# Side-chain preferences of a minibinder against a bacterial thioesterase domain-containing protein

The target, a bacterial thioesterase domain-containing protein (possibly a single domain of it): MKKKIYYHDTDHSGAVYHANYLKYLEEARSEFLEERGFGVKRLLDDGIGFAVRRQEMEYKFPAFYNDTLEIKIWIKEFTPYRIVFAYILHNQEGRLIGKAETDLVSVGRDLKLAELPEELKASLAKERAIRAS

The starting design, a 72-residue minibinder: GSEFTVKVVVDFELNPDGSMDVDVKQEVKQINENGNERKATFETFVSYPISSLEAIKEIFAKAAKRYKEFLQ

Predicted structure:
Amino acid sequence: MKKKIYYHDTDHSGAVYHANYLKYLEEARSEFLEERGFGVKRLLDDGIGFAVRRQEMEYKFPAFYNDTLEIKIWIKEFTPYRIVFAYILHNQEGRLIGKAETDLVSVGRDLKLAELPEELKASLAKERAIRAS
Amino acid sequence: GSEFTVKVVVDFELNPDGSMDVDVKQEVKQINENGNERKATFETFVSYPISSLEAIKEIFAKAAKRYKEFLQ
């Protein structure tokens, strides 16, 4: 995923607010899932939502106003109830901006743990095998 | 030119009453031009009356403030 940085993303120094990176990560995982057939409508129809259990973020170098962030995302691991995404962020010049991980738990409409749909688990297994090479 | 790293790890737990417990661990590391390392670690436990995106934003805003203070 590519994300253009605008002035409103940044503080007085022109650097992106640390909290805004979390928003970009959410956009990246939503796009990842949508590209594989698991957009918001499909997940809602299946009665599945995600809650963040753990968020890790490592900041190495700031992104600035007018930069383009390149976000690479993959499946680090999953269980029948959890998905762990990993991310690497670079700017348009290839400089490492940071790394992240998001540990999601699958929940139903009642916010209790719910098993991931079988077709989603199969898709995640395929993605995990490809990335492991 | 110094190299720096800020690592933030947030663990969330939803309680039966709808409140959210949050454990925040932060590490700030700086390597100066001479190769010398400075490191500081912080841990905070915070309880919110309800879970919210605003609580998450506040946690990361505080982490960013501590990073800026460390660089002074």

The site combined an exposed target strand with a neighboring helix. The binder's first strand paired with the target strand, with binder Val6, Val8, Val10 and Phe12 making backbone hydrogen bonds to target Tyr59, Met57, Gln55 and Arg53, respectively. Along this seam, binder Lys7 formed a salt bridge with target Glu56, and binder Asp11 with target Arg54.

The binder's helix supplied the rest of the interface. Its Phe60 lay against target Ala19, Leu22, Gln55 and Met57, its Ala64 rested on target His18, and its Lys68 formed a salt bridge with the target's own Asp11, a loop residue.

All structures and binding changes described here were predicted by computation, not measured. Each mutant was made from, and compared with, the best design at that point, called the baseline.

## The binder helix over target Leu22

Ile56Trp, in the binder helix, was predicted to be tolerated, with no gain over the starting design. Isoleucine had only grazed target Leu22, whereas the larger indole lay against Leu22, Val52 and Gln55, and binder Phe60 gained contact with target His18 and Tyr59. However, binder Ala64 lost its packing on His18, and binder Lys68 its salt bridge. The gains and losses may have cancelled, and the substitution was not kept.

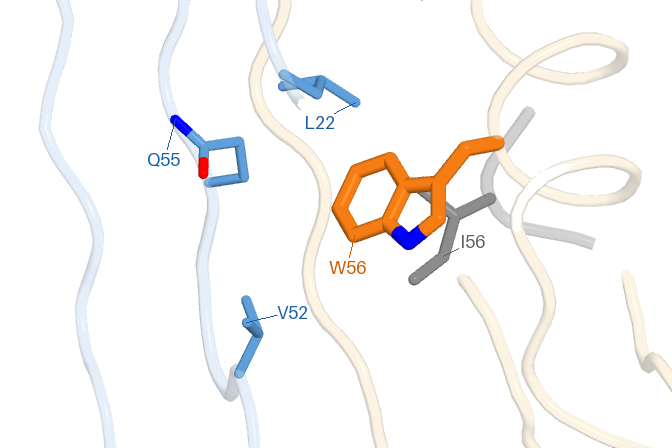
Ile56Trp, with the old side chain in gray, the new one in orange, and target Leu22, Val52 and Gln55 in blue. These views use one predicted model apiece and draw its polar contacts as dashes; the discussion ignores those that don't recur across predictions.

Phe60Tyr left predicted affinity about where it was. The hydroxylated ring still met target Ala19 and Leu22, but exchanged Gln55 and Met57 on the target strand for His18 on the target helix. Binder Ala64 and Lys68 again lost their contacts. The interface seemed able to absorb this rearrangement without profiting from it, and phenylalanine stayed.

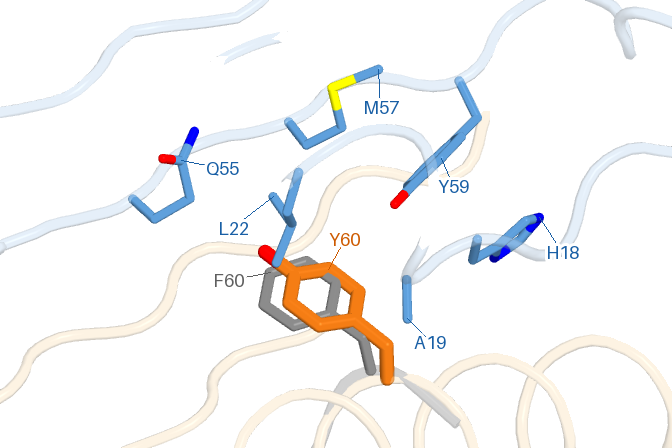
Phe60Tyr among target His18, Ala19, Leu22, Gln55, Met57 and Tyr59.

## The beginning of the binder's first strand

The Phe4Glu mutant ranked level with the baseline. Both the aromatic ring and the carboxylate made only glancing contact with target Tyr59 and Lys60, which probably explained why so sharp a change in chemistry mattered so little. Elsewhere, binder Phe12 gained a backbone hydrogen bond to target Arg53, while binder Thr5 lost its hydrogen bond to target Lys60.

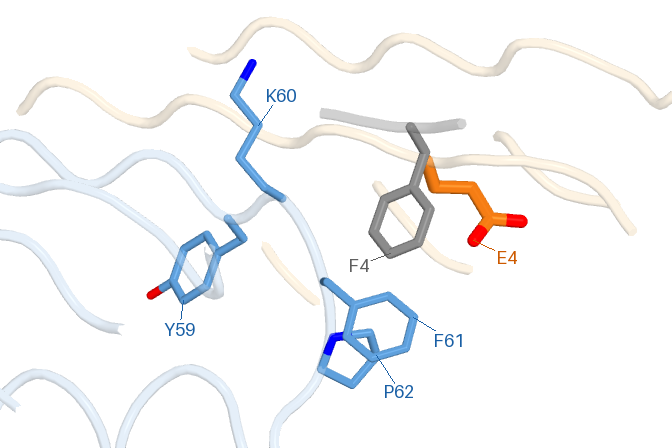
Phe4Glu near target Tyr59, Lys60, Phe61 and Pro62.

Lys7Leu was also predicted to be tolerated, and was not carried forward. It removed the salt bridge to target Glu56, and the leucine instead lay across target Glu56 and Glu58. Glutamate has a short hydrocarbon stem that a nonpolar neighbor can cover, so either this packing compensated or the salt bridge had contributed little.

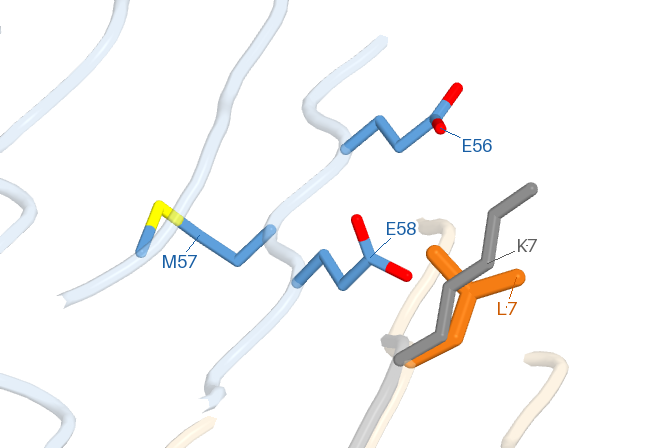
Lys7Leu opposite target Glu56, Met57 and Glu58.

With Phe4Met, predicted affinity was essentially unchanged. The flexible methionine merely brushed target Tyr59 and Lys60, as phenylalanine had. Since aromatic, acidic and flexible nonpolar side chains fared alike, binder position 4 appeared to lie outside the working interface.

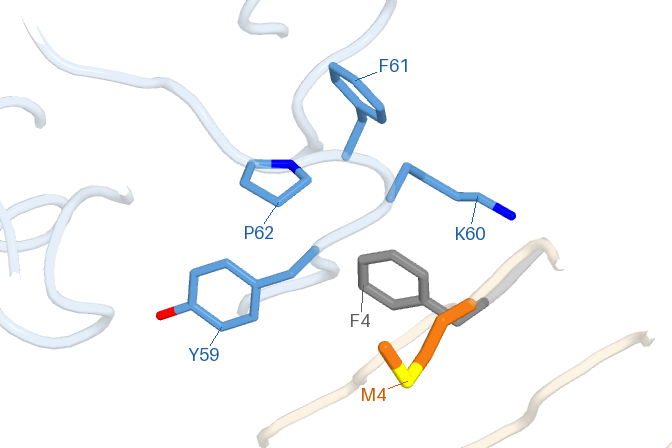
Phe4Met beside target Tyr59, Lys60, Phe61 and Pro62.

## Binder positions facing target His18, Glu56 and Met57

Ala64Val, in the binder helix, ranked about the same as the baseline. Valine sat against target His18 just as alanine had, while binder Phe60 lost contact with target Ala19 and binder Lys68 lost its salt bridge to target Asp11. The added nonpolar bulk found no new partner.

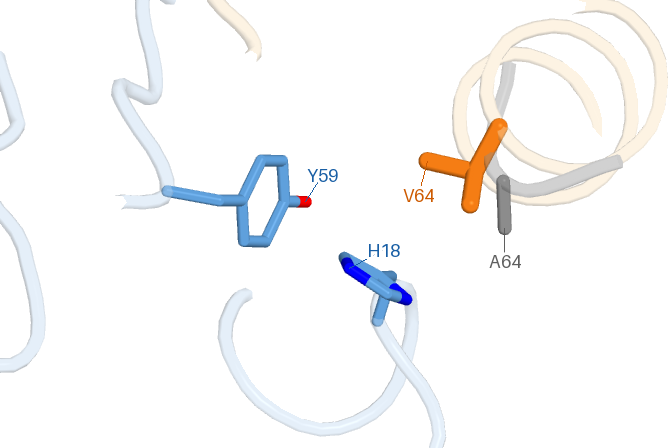
Ala64Val with target His18 and Tyr59.

Predicted affinity held steady with Ala64Ser. The small polar serine made only marginal contact with target His18, where alanine had packed against it. That this loosening carried no evident cost suggested that the alanine contact had been worth little.

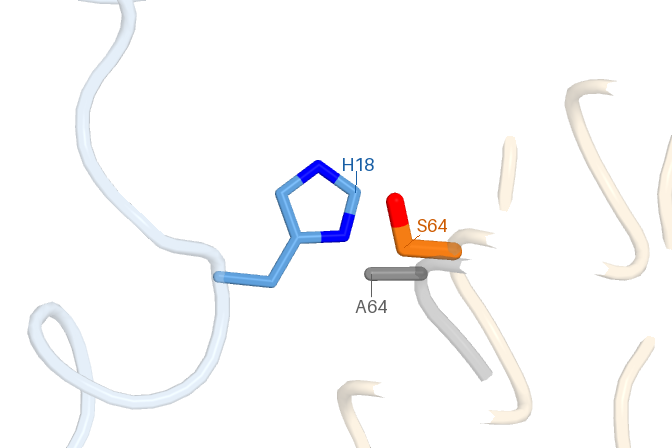
Ala64Ser next to target His18.

Lys7Glu, on the first strand, was predicted to be damaging. Lysine had formed a salt bridge with target Glu56, but the mutant could not be placed reliably on the target, so its contacts were unknown. Because leucine had been tolerated here, loss of the salt bridge alone was an unlikely cause. More plausibly, the new carboxylate was repelled by target Glu56 and Glu58. Lysine was retained.

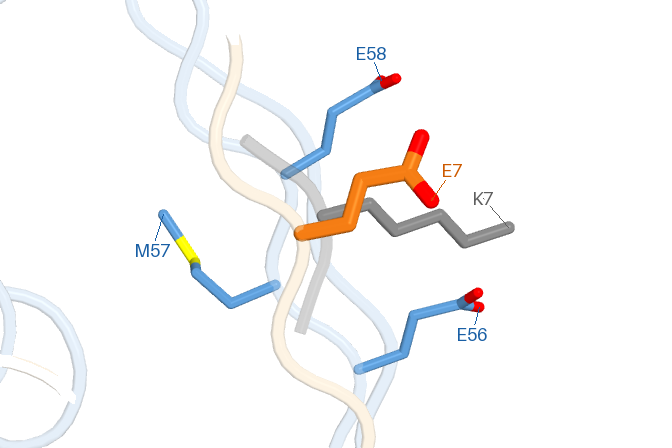
Lys7Glu, shown with target Glu56, Met57 and Glu58.

Phe60Trp ranked neither higher nor lower, leaving the starting design as the baseline. The indole kept the contacts with target Ala19, Leu22, Gln55 and Met57, reached His18 and made a hydrogen bond to Tyr59. Binder Phe12 also gained a backbone hydrogen bond to target Arg53. There was evidently room for a larger ring, but the contacts did not explain why it brought no benefit.

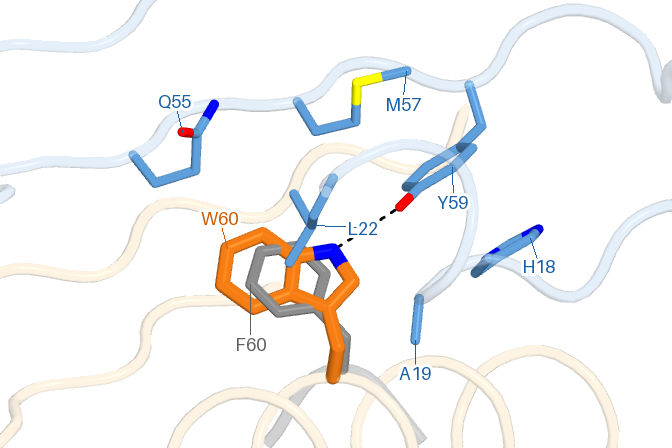
Phe60Trp among target His18, Ala19, Leu22, Gln55, Met57 and Tyr59.

## Nonpolar side chains along the paired strands

Predicted affinity rose with Phe12Ile, and this mutant became the baseline. At the far end of the strand pairing, isoleucine preserved both the packing against target Val52 and Arg53 and the backbone hydrogen bond to Arg53. The contact changes lay elsewhere: binder Lys57 now met target Leu22, binder Phe60 traded target Ala19 for Tyr59, and binder Thr5 lost its hydrogen bond to target Lys60. Beta-branched residues suit strands, so isoleucine may have steadied the pairing or let the helix settle differently, although its own contacts did not show why it was preferred.

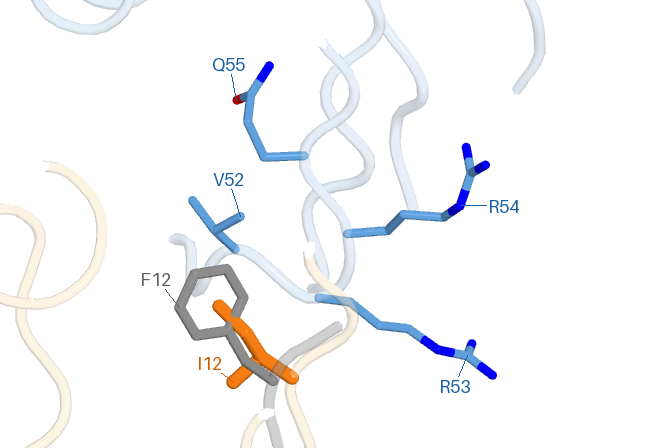
Phe12Ile alongside target Val52, Arg53, Arg54 and Gln55.

Val8Phe ranked lower than the new baseline and was dropped. Valine had sat in the middle of the pairing, its backbone hydrogen-bonded to target Met57, and the mutant gave no dependable model of the complex. One plausible reading was that a bulky ring could not fit there without pushing the strands out of alignment.

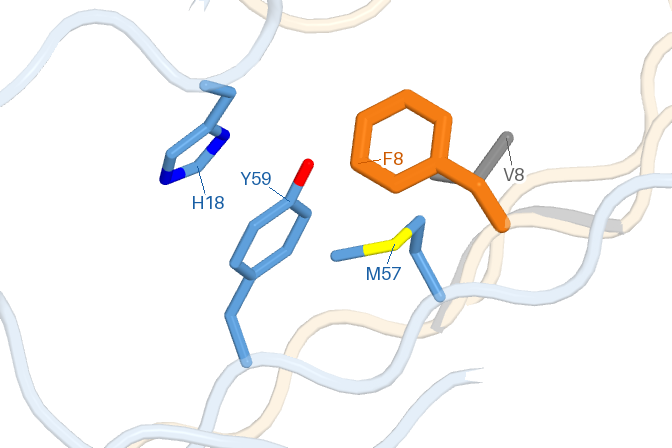
Val8Phe, shown with target His18, Met57 and Tyr59.

## The binder helix against the target helix

Lys57Met was predicted to be advantageous and joined Phe12Ile in the baseline. Lysine had packed only against target Leu22, whereas methionine spread across Ala19, Leu22 and Lys23, and neighboring binder Ile56 closed in on Leu22. An uncharged chain of similar length probably suited this largely nonpolar patch better, and it also removed a positive charge from the vicinity of target Lys23.

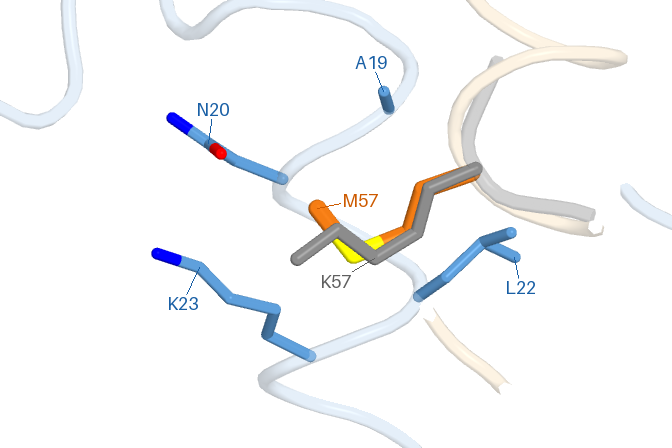
Lys57Met with target Ala19, Asn20, Leu22 and Lys23.

With Ala64Glu, predicted affinity was far higher, and the substitution was carried forward. Glutamate kept the packing against target His18 and added a hydrogen bond to that residue's backbone. Binder Val6 also gained contact with His18, and binder Phe60 regained target Ala19.

His18 lay at the start of a target helix, where backbone amides often lack partners and welcome a carboxylate. Such a capping interaction would explain why glutamate helped when nonpolar valine and short serine had not, although those were tried on an earlier baseline. The gain came despite the nearby negative charge of target Asp11.

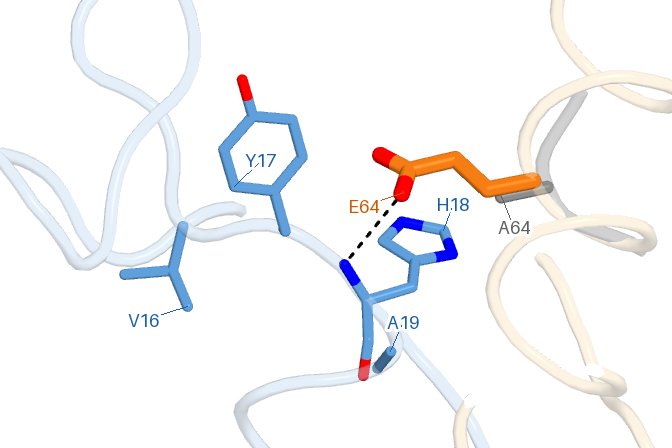
Ala64Glu with target Val16, Tyr17, His18 and Ala19.

## The surface around target His18 and Tyr59

Val6Met, on the first strand, made no appreciable difference to predicted affinity. Methionine reproduced valine's packing against target His18 and Tyr59, along with the backbone hydrogen bond to Tyr59. The longer chain added no new interaction.

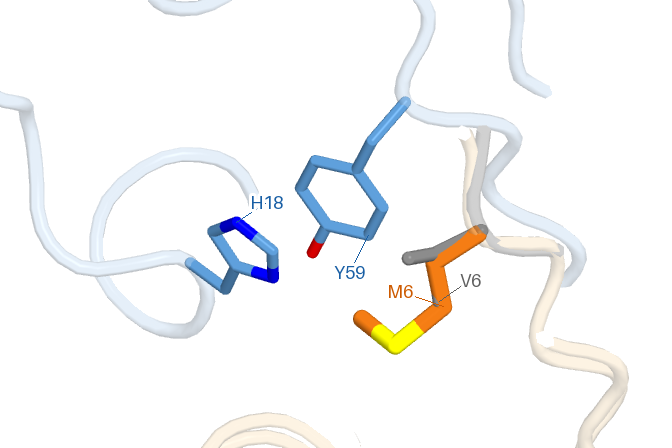
Val6Met beside target His18 and Tyr59.

Val6Leu was predicted to be tolerated but no better, so the baseline stood. Leucine held the backbone bond and packing with target Tyr59 but lost His18, and binder Lys7 lost contact with target Glu58. Nonpolar contact with His18 from position 6 therefore seemed dispensable.

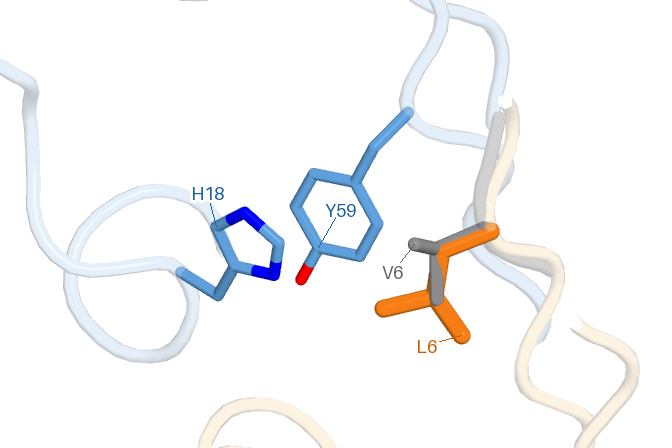
Val6Leu beside target His18 and Tyr59.

In the binder helix, Phe60Leu ranked on a par with the baseline. The smaller side chain still covered target Ala19, Leu22 and Met57 but no longer reached Gln55 or Tyr59, and binder Lys7 again lost target Glu58. This suggested that covering the nonpolar center of the patch was enough, with or without an aromatic ring.

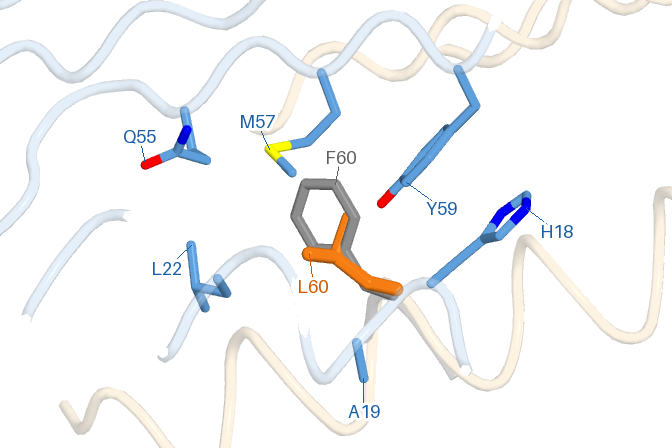
Phe60Leu among target His18, Ala19, Leu22, Gln55, Met57 and Tyr59.

Val6Asn ranked higher and was added to the baseline. Asparagine retained the packing against target His18 and Tyr59 and the backbone bond to Tyr59, and it also formed a hydrogen bond to His18. An amide can act as donor or acceptor, which makes it a good partner for histidine. Since methionine and leucine had offered only packing and had not helped, this polar contact was the likely source of the gain.

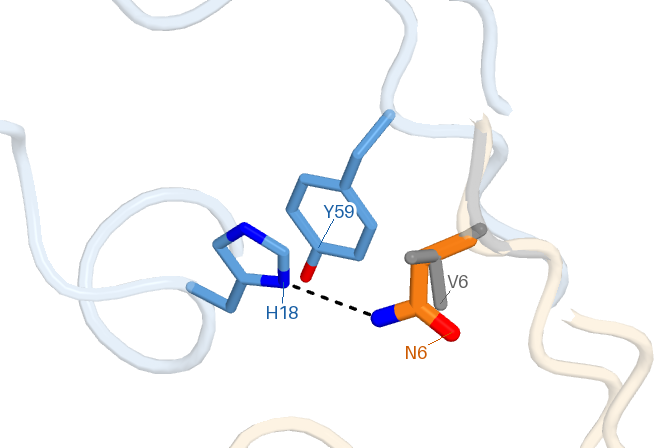
Val6Asn beside target His18 and Tyr59.

Phe60Tyr, now made on this later baseline, again left predicted affinity unchanged. This time the ring kept all of phenylalanine's partners, target Ala19, Leu22, Gln55, Met57 and Tyr59, and gained a hydrogen bond to the Gln55 backbone. That bond may only have repaid the cost of taking the hydroxyl out of water. Phenylalanine was kept.

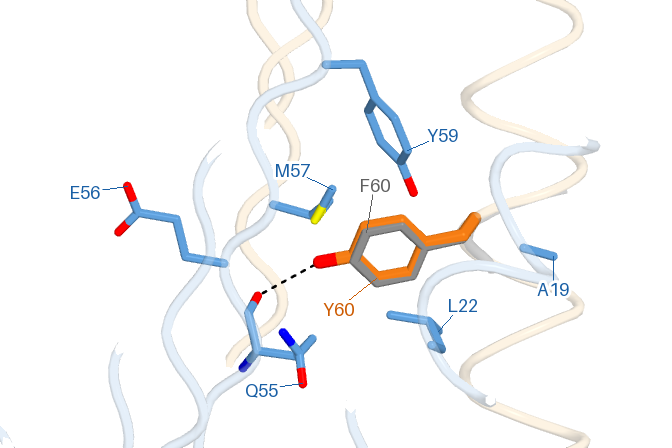
Phe60Tyr with target Ala19, Leu22, Gln55, Glu56, Met57 and Tyr59.

## The binder's third strand

Thr44Ser was predicted to be neutral and was not adopted. Neither threonine nor serine made a persistent contact with the target, so removing a methyl group here had no obvious way to affect the interface.

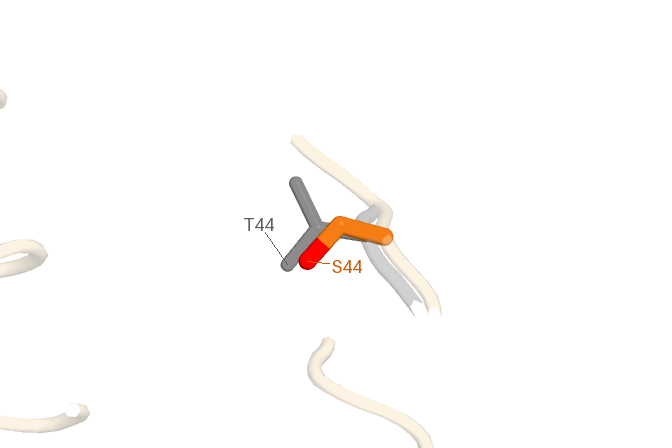
Thr44Ser, with no target residue close enough to be drawn.

## The interface as a whole

The best design overall carried Val6Asn + Phe12Ile + Lys57Met + Ala64Glu. It ranked far higher than the starting design, and its interface was predicted with confidence.

Its sequence was: GSEFTNKVVVDIELNPDGSMDVDVKQEVKQINENGNERKATFETFVSYPISSLEAIMEIFAKAEKRYKEFLQ

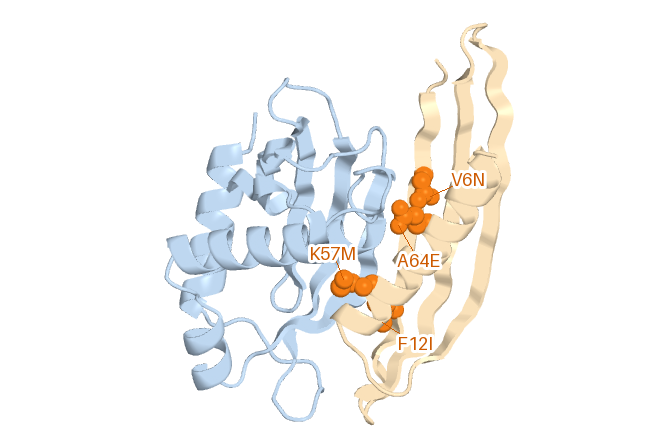
The whole final complex, with the target in pale blue, the binder in pale orange and the side chains that differ from the start as orange spheres.

The predictions favored a binder strand paired with target Arg53 through Tyr59 by the backbones of positions 6, 8, 10 and 12. Along it, they preferred asparagine at 6 to hydrogen-bond with target His18, compact valine over phenylalanine at 8, and isoleucine over phenylalanine at 12. Binder position 7 accepted lysine or leucine opposite the target's glutamates. Binder Val9, Val10 and Asp11 kept their contacts in the final design but were never varied, so their preferences remained untested.

On the binder helix, the predictions most strongly favored glutamate at 64, within reach of the target His18 backbone. They also preferred nonpolar methionine at 57, over target Ala19, Leu22 and Lys23. Binder position 60 was served about equally by leucine, phenylalanine, tyrosine or tryptophan, while a larger residue at 56 and the changes at 4 and 44 brought no predicted gain. The choices to avoid were a negative charge at binder position 7, facing target Glu56 and Glu58, and a bulky ring at binder position 8, in the middle of the strand pairing.